Researcher: The target is Excisionase, with this sequence: MNDQVVMVAPAPYVLMSLAAQITGLTVKAMRHKIDRGQWLDGKEYRKGPDGHIYISMRGFQSWVEKTG

The starting minibinder is: SRLKRAVKDLADDIQNALMVKAWRAYLKGGASLSDVQRVQAELQSMVARVNRLADEERYEEALRVIAAMARELRGSPPYEEYLRKDREIRRMM

Folding the sequences together gives this model.
């Protein structure tokens, strides 16, 4: 599926398990941020029609830059 | 048990706060990607130690490891939250 992207940059959305490996945050912590409304659909994540949660790597970066 | 879970949750909270700090330093140009990866590996090791100690019901020792982790958060809102949770856990003991 993601193999159809012609750009060499990382995919803009990744499954939570891969996001945890990349960021060092736990899946539990990311789920908690979503559940408490700290991360929002369309900003730090999106919920796919398959029911899976995908983390925006750009959204994560923006969130880190502005939290203080 | 509630106590065991609370100790493990506190370690996770501190790990996540420190990873955010590491990523912020990287994005501002004050740290390398290898610095972030080193911090991640160190925190994974410390959290594993906390989890082992908590599983063995050695809660005071687990809290001392967490305290060592949390020192890097001094002067920030996550540190104040850590202090509050540490006091709550100690009351359960």
């Amino acid at each position: 599926m993601n193999d159809q992207v012609v750009m060499v940059a990382p995919a803009p959305y990744v499954l939570m398990s891969l996001a945890a490996q990349i960021t060092g945050l736990t899946v539990k912590a990311m789920r908690h941020k979503i559940d408490r409304g700290q991360w929002l659909d369309g900003k730090e994540y999106r919920k796919g029609p398959d029911g899976h949660i995908y983390i925006s790597m750009r959204g994560f970066q923006s969130w880190v830059e502005k939290t203080g | 048990s509630r106590l065991k879970r609370a100790v493990k949750d506190l370690a996770d909270d501190i790990q996540n706060a420190l990873m955010v700090k590491a990523w912020r330093a990287y994005l501002k140009g004050g740290a390398s990607l290898s610095d972030v990866q080193r911090v991640q590996a160190e925190l994974q090791s410390m959290v594993a130690r906390v989890n082992r100690l908590a599983d063995e019901e050695r809660y005071e020792e687990a809290l001392r490891v967490i305290a060592a982790m949390a020192r890097e958060l001094r002067g920030s809102p996550p540190y104040e939250e850590y202090l509050r949770k540490d006091r709550e856990i100690r009351r359960m003991m």

Modeller: Every structure here, and every verdict on binding, is computed rather than measured.

Researcher: The binder's Val20, on helix 1, rests against the target's Trp63. Is Val20Trp something I'd regret ordering?

Modeller: Probably; predicted binding gets much worse. No reliable bound arrangement emerges, so I can only infer that tryptophan is too bulky here.

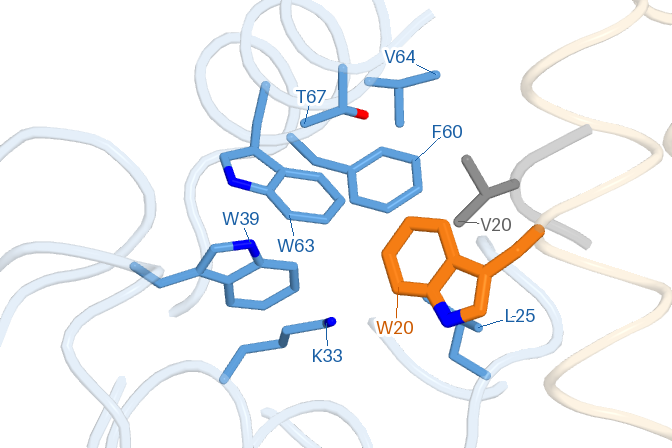
Val20Trp, with the old side chain gray, the new one orange, and target residues including Leu25, Phe60 and Trp63 blue. In every panel, a dashed line is a polar contact in that particular model; only those that persist from model to model count as bonds in the text.

Researcher: The binder's Asn16 hydrogen-bonds to the target's Thr26 backbone and touches Ala29, while its Leu27 lies against target Gln61, Val64 and Glu65. Would Asn16Trp/Leu27Asn strengthen the grip?

Modeller: No, the modelled grip is far weaker, and the binder's placement becomes uncertain. Losing either a polar bond or a hydrophobic contact could be responsible.

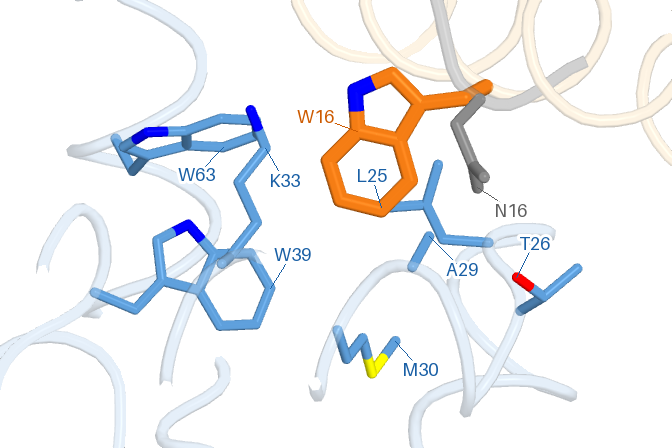
Asn16Trp near target Leu25, Thr26 and Ala29.

Researcher: Back at binder Val20, beside target Trp63, I'm curious whether Val20Tyr holds the target more firmly than the parent sequence does.

Modeller: No, far less firmly in the prediction, with no convincing docked structure. As with tryptophan, a large ring probably fits poorly.

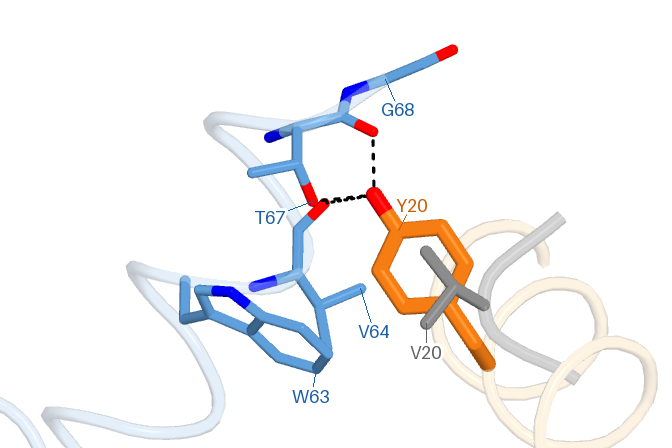
Val20Tyr near target Trp63, Val64 and Thr67.

Researcher: Can you tell me whether Val20Ile/Lys28Arg/Ala67Glu improves or worsens binding? Of these binder residues, only Val20 steadily touches the target, at Trp63.

Modeller: It improves predicted binding and becomes the parent sequence. Ile20 keeps the Trp63 contact, Arg28 gains a hydrogen bond to the target's Glu65 backbone, and Glu67, on binder helix 3, makes no lasting contact. The extra hydrophobic carbon or the new bond may help, but their effects aren't separated.

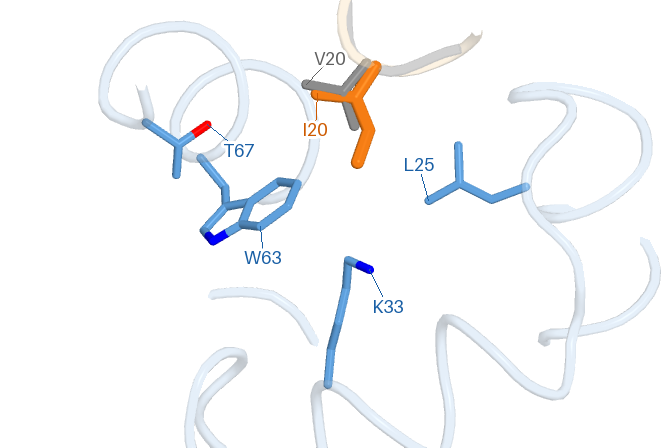
Val20Ile near target Leu25, Lys33 and Trp63.

Researcher: Binder Arg24 touches target Val64 and hydrogen-bonds to its backbone. Gln40, on binder helix 2, bonds to the target's Gln21 backbone and touches Gly24. Would I regret ordering Arg24Thr/Gln40Tyr?

Modeller: Probably; computed binding falls sharply. Both backbone bonds may be lost, but without a dependable model of the complex, the cause stays open.

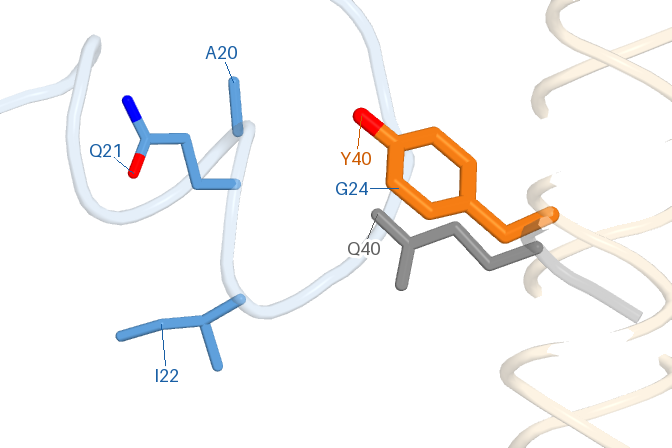
Gln40Tyr near target Gln21, Ile22 and Gly24.

Researcher: Binder Leu27 sits against Gln61, Val64 and Glu65 on a target helix. Would Leu27Phe strengthen the grip?

Modeller: Yes, predicted binding strengthens greatly, and the substitution joins the parent sequence. Phe27 keeps those neighbours and also reaches target Phe60. Its flat, nonpolar ring probably covers this surface more fully and gives Phe60 an aromatic partner.

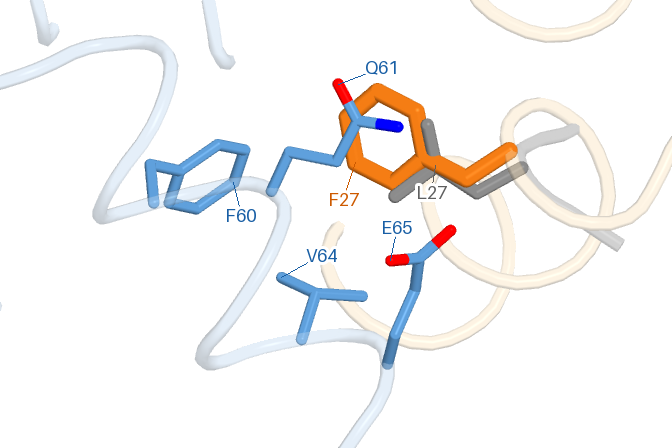
Leu27Phe near target Phe60, Gln61, Val64 and Glu65.

Researcher: Binder Ile20 now touches target Leu25, Trp63 and Val64, and binder Arg28 bonds to the Glu65 backbone. I'm curious whether Ile20Val/Arg28Asn leaves the target more firmly bound.

Modeller: No, less firmly, as modelled. Valine retains only Trp63, and asparagine has no stable contact. Both shorter side chains seem to lose reach, and either could account for the decline.

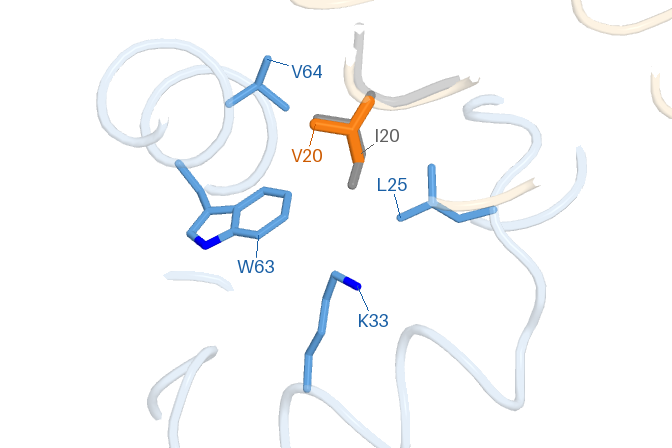
Ile20Val near target Leu25, Trp63 and Val64.

Researcher: Binder Ala41 and Met69, on helices 2 and 3, have no persistent target contacts. Does Ala41Arg/Met69Lys improve or worsen binding?

Modeller: It improves computed binding, so both substitutions enter the parent sequence. Neither new residue steadily touches the target, so the contacts don't explain the gain.

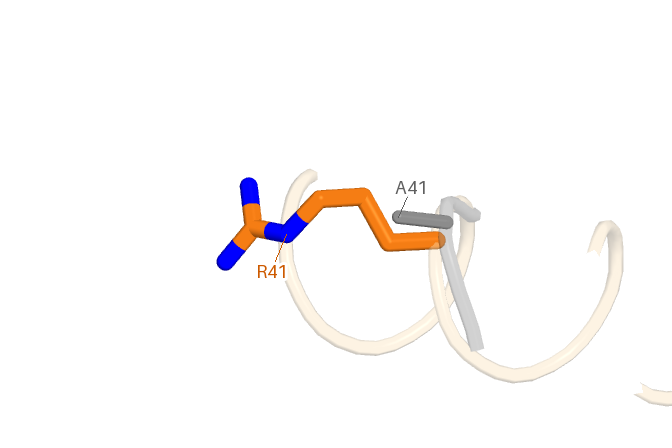
Ala41Arg, with no target residue close enough to be drawn.

Researcher: Binder Arg24 hydrogen-bonds to the target's Val64 and Thr67 backbones and the Thr67 side chain, and leans on Val64 and Gly68. Binder Arg28 holds the Glu65 backbone. Is Arg24Ala/Arg28Asp an order I'd regret?

Modeller: Probably; binding is predicted to get worse. Alanine only grazes Val64, and aspartate makes no lasting contact. The arginines' bonds are gone, and a negative charge may be unwelcome near target Glu65.

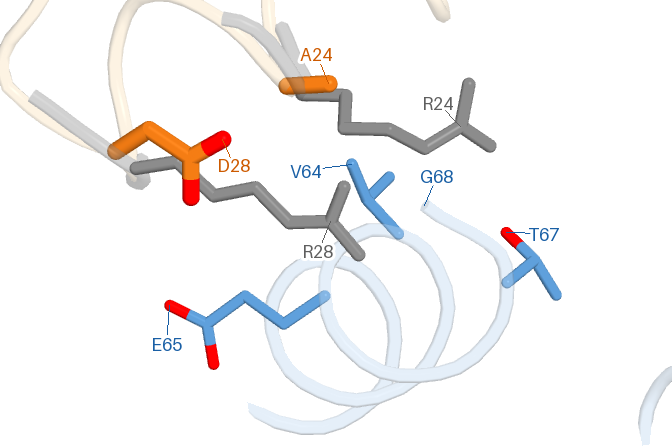
Arg24Ala/Arg28Asp near target Val64, Glu65, Thr67 and Gly68.

Researcher: Binder Met19 lies over Gly24 in a target loop, and binder Arg28 has its Glu65 bond. Would Met19Thr/Arg28Asn tighten the grip?

Modeller: No, the predicted grip is much weaker. Thr19 touches target Gly24 and Leu25, while Asn28 only brushes Glu65. Binder Gln40 gains a bond to the target's Thr23 backbone, but binder Gln15 and Asn16 lose their hydrogen bonds to Gly24 and Thr26, respectively. That suggests helix 1 sits less well along the loop, though neither substitution can be singled out.

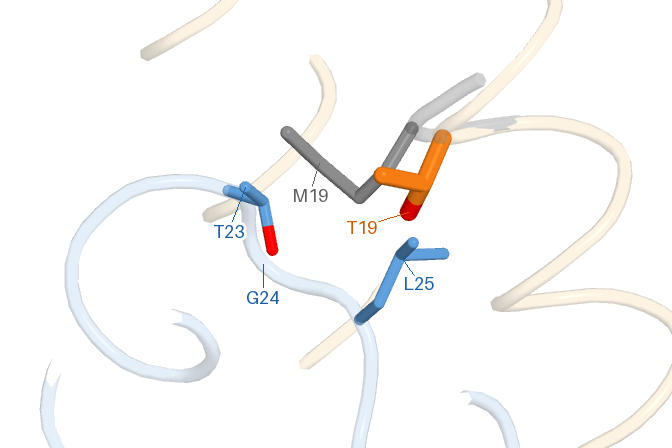
Met19Thr near target Thr23, Gly24 and Leu25.

Researcher: Binder Ile20 touches target Leu25 and Trp63, Arg24 bonds to target Val64 and Thr67, and Phe27 covers the target's Phe60 patch. I'd appreciate your view on whether Ile20Phe/Arg24Gly/Phe27Tyr binds more firmly.

Modeller: No, it is expected to bind far less firmly. Phe20 adds target Lys33, Trp39, Phe60 and Val64 to its neighbours, and binder Asn16 meets Leu25. However, Gly24 in the binder scarcely reaches Val64, Tyr27 misses Phe60, and Arg28 loses its bond. The ring at position 20 may displace the helix, and glycine may destabilize it, so broader contact need not mean a better fit.

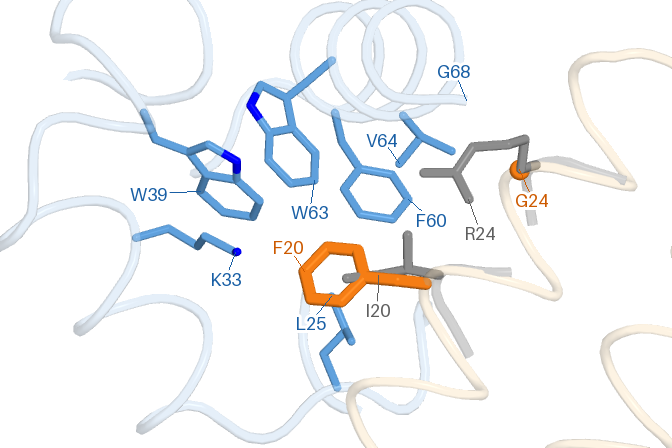
Ile20Phe/Arg24Gly near target Leu25, Trp39, Phe60, Trp63 and Val64.

Researcher: Binder Ile20, Arg28 and Gln40 meet the target at Leu25 and Trp63, at Glu65, and at Gly24, respectively. Can you tell me whether Ile20Leu/Arg28Ile/Gln40Met improves or worsens binding?

Modeller: It worsens modelled binding. Leu20 adds target Phe60, Met40 stays against Gly24, and binder Asn16 picks up Leu25. Ile28 rests on Glu65, but its side chain cannot hydrogen-bond. That loss, or leucine's different branching, may outweigh the added contacts.

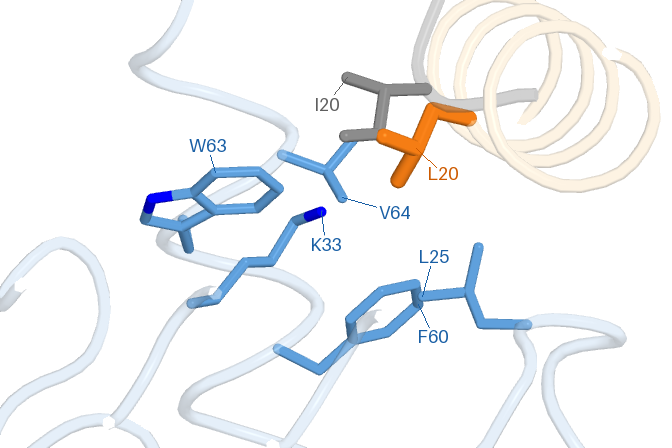
Ile20Leu near target Leu25, Phe60 and Trp63.

Researcher: Binder Phe27 contacts target Phe60, Gln61, Val64 and Glu65. Would I regret ordering Phe27His?

Modeller: Probably; expected binding gets worse. Histidine keeps Gln61 and Glu65 and hydrogen-bonds to the latter, but gives up Phe60 and Val64. Elsewhere on the binder, Trp23 picks up Val64 and Arg28 loses its backbone bond. A smaller, polar ring apparently cannot replace phenylalanine's hydrophobic coverage.

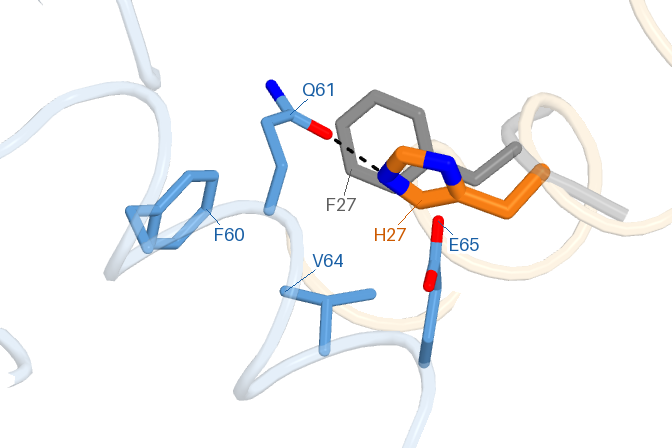
Phe27His near target Phe60, Gln61, Val64 and Glu65.

Researcher: Binder Arg24 bonds to target Val64 and Thr67, and Arg28 to target Glu65. Would Arg24Ala/Arg28Lys strengthen the grip?

Modeller: No, predicted binding stays roughly where it is, and the parent sequence is kept. Ala24 only skims target Val64 and Gly68, and the new lysine skims Gly68, so the arginines' bonds look dispensable here. This variant differs from Arg24Ala/Arg28Asp only at position 28, where lysine fares better, plausibly because a positive charge suits the nearby Glu65.

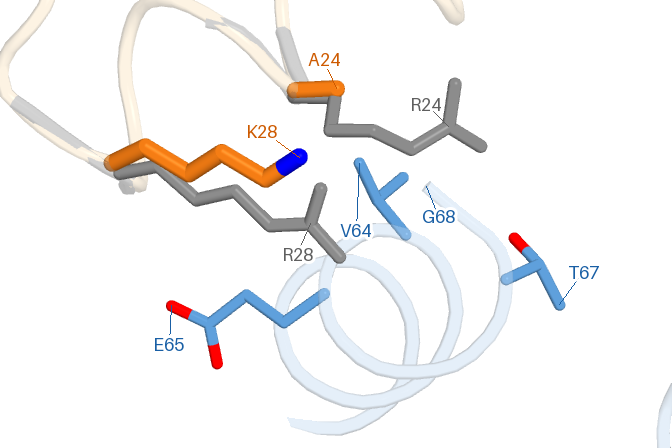
Arg24Ala/Arg28Lys near target Val64, Glu65, Thr67 and Gly68.

Researcher: With binder Phe27 on the target's Phe60 patch and Gln40 against target Gly24, I'm curious whether Phe27Ile/Gln40His holds on more firmly.

Modeller: No, much less firmly, by prediction. His40 keeps Gly24, and Ile27 keeps target Gln61, Val64 and Glu65 but falls short of Phe60. Losing that aromatic contact fits the earlier variants, although histidine may contribute too.

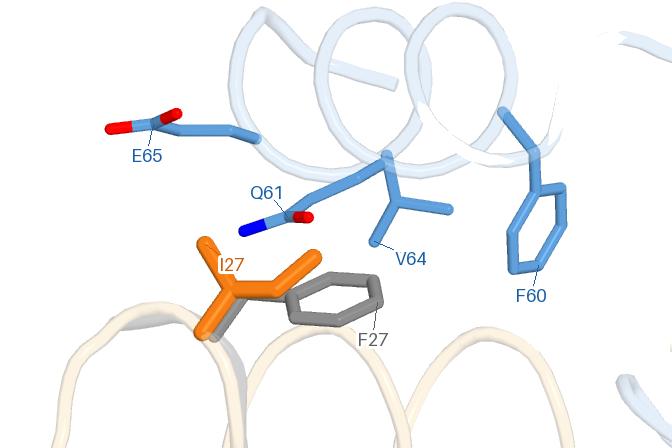
Phe27Ile near target Phe60, Gln61, Val64 and Glu65.

Researcher: Binder Asn16 bonds to the backbone and side chain of target Thr26 and touches Ala29. Binder Arg24 and Arg28 bond to target Val64, Thr67 and Glu65 between them. Does Asn16Ser/Arg24Lys/Arg28Lys improve or worsen binding?

Modeller: It greatly worsens computed binding. Ser16 makes only glancing contact with target Leu25, Thr26 and Ala29. On the binder, Lys24 still bonds to Thr67, Lys28 has no steady partner, and Phe27 slips off Phe60. Since lysine at position 28 is tolerated alongside Ala24, I suspect the lost Asn16 bonds, but no variant isolates them.

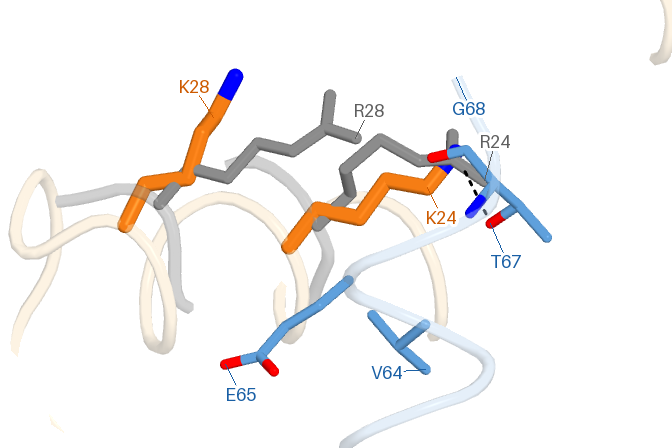
Arg24Lys/Arg28Lys near target Val64, Glu65, Thr67 and Gly68.

Researcher: Which design comes out best overall?

Modeller: The one carrying Val20Ile/Leu27Phe/Lys28Arg/Ala41Arg/Ala67Glu/Met69Lys. It is predicted to bind far better than the start, with a confidently modelled interface. Its sequence is: SRLKRAVKDLADDIQNALMIKAWRAYFRGGASLSDVQRVQRELQSMVARVNRLADEERYEEALRVIEAKARELRGSPPYEEYLRKDREIRRMM

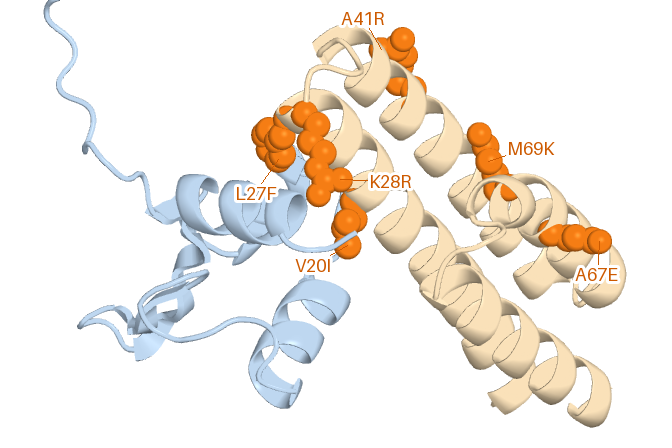
The whole final complex, with the target pale blue, the binder pale orange, and side chains that differ from the start as orange spheres.

Researcher: What does this target want from a binder?

Modeller: The predictions favor an interface carried by helix 1, with a hydrophobic centre. The clearest preference is phenylalanine at binder position 27, reaching target Phe60. Position 20 appears to suit a medium aliphatic side chain such as isoleucine, against target Leu25 and Trp63. Binder Trp23, never varied, touches target Phe60 and bonds to the Thr23 backbone.

Along the target's loop from Gly24 to Thr26, the favored design keeps hydrogen bonds from binder Gln15 and Asn16, with Asp12, Met19 and Gln40 resting alongside. Binder Asp9, also never varied, forms a salt bridge with target Lys28. At binder position 28, a long, positive side chain looks preferable, while Arg24 seems less essential than its bonds suggest.

The predictions argue against aromatic rings at position 20, smaller or more polar replacements for Phe27, and aspartate at position 28. They also discourage changing Asn16 or Met19, though that evidence comes only from combined substitutions.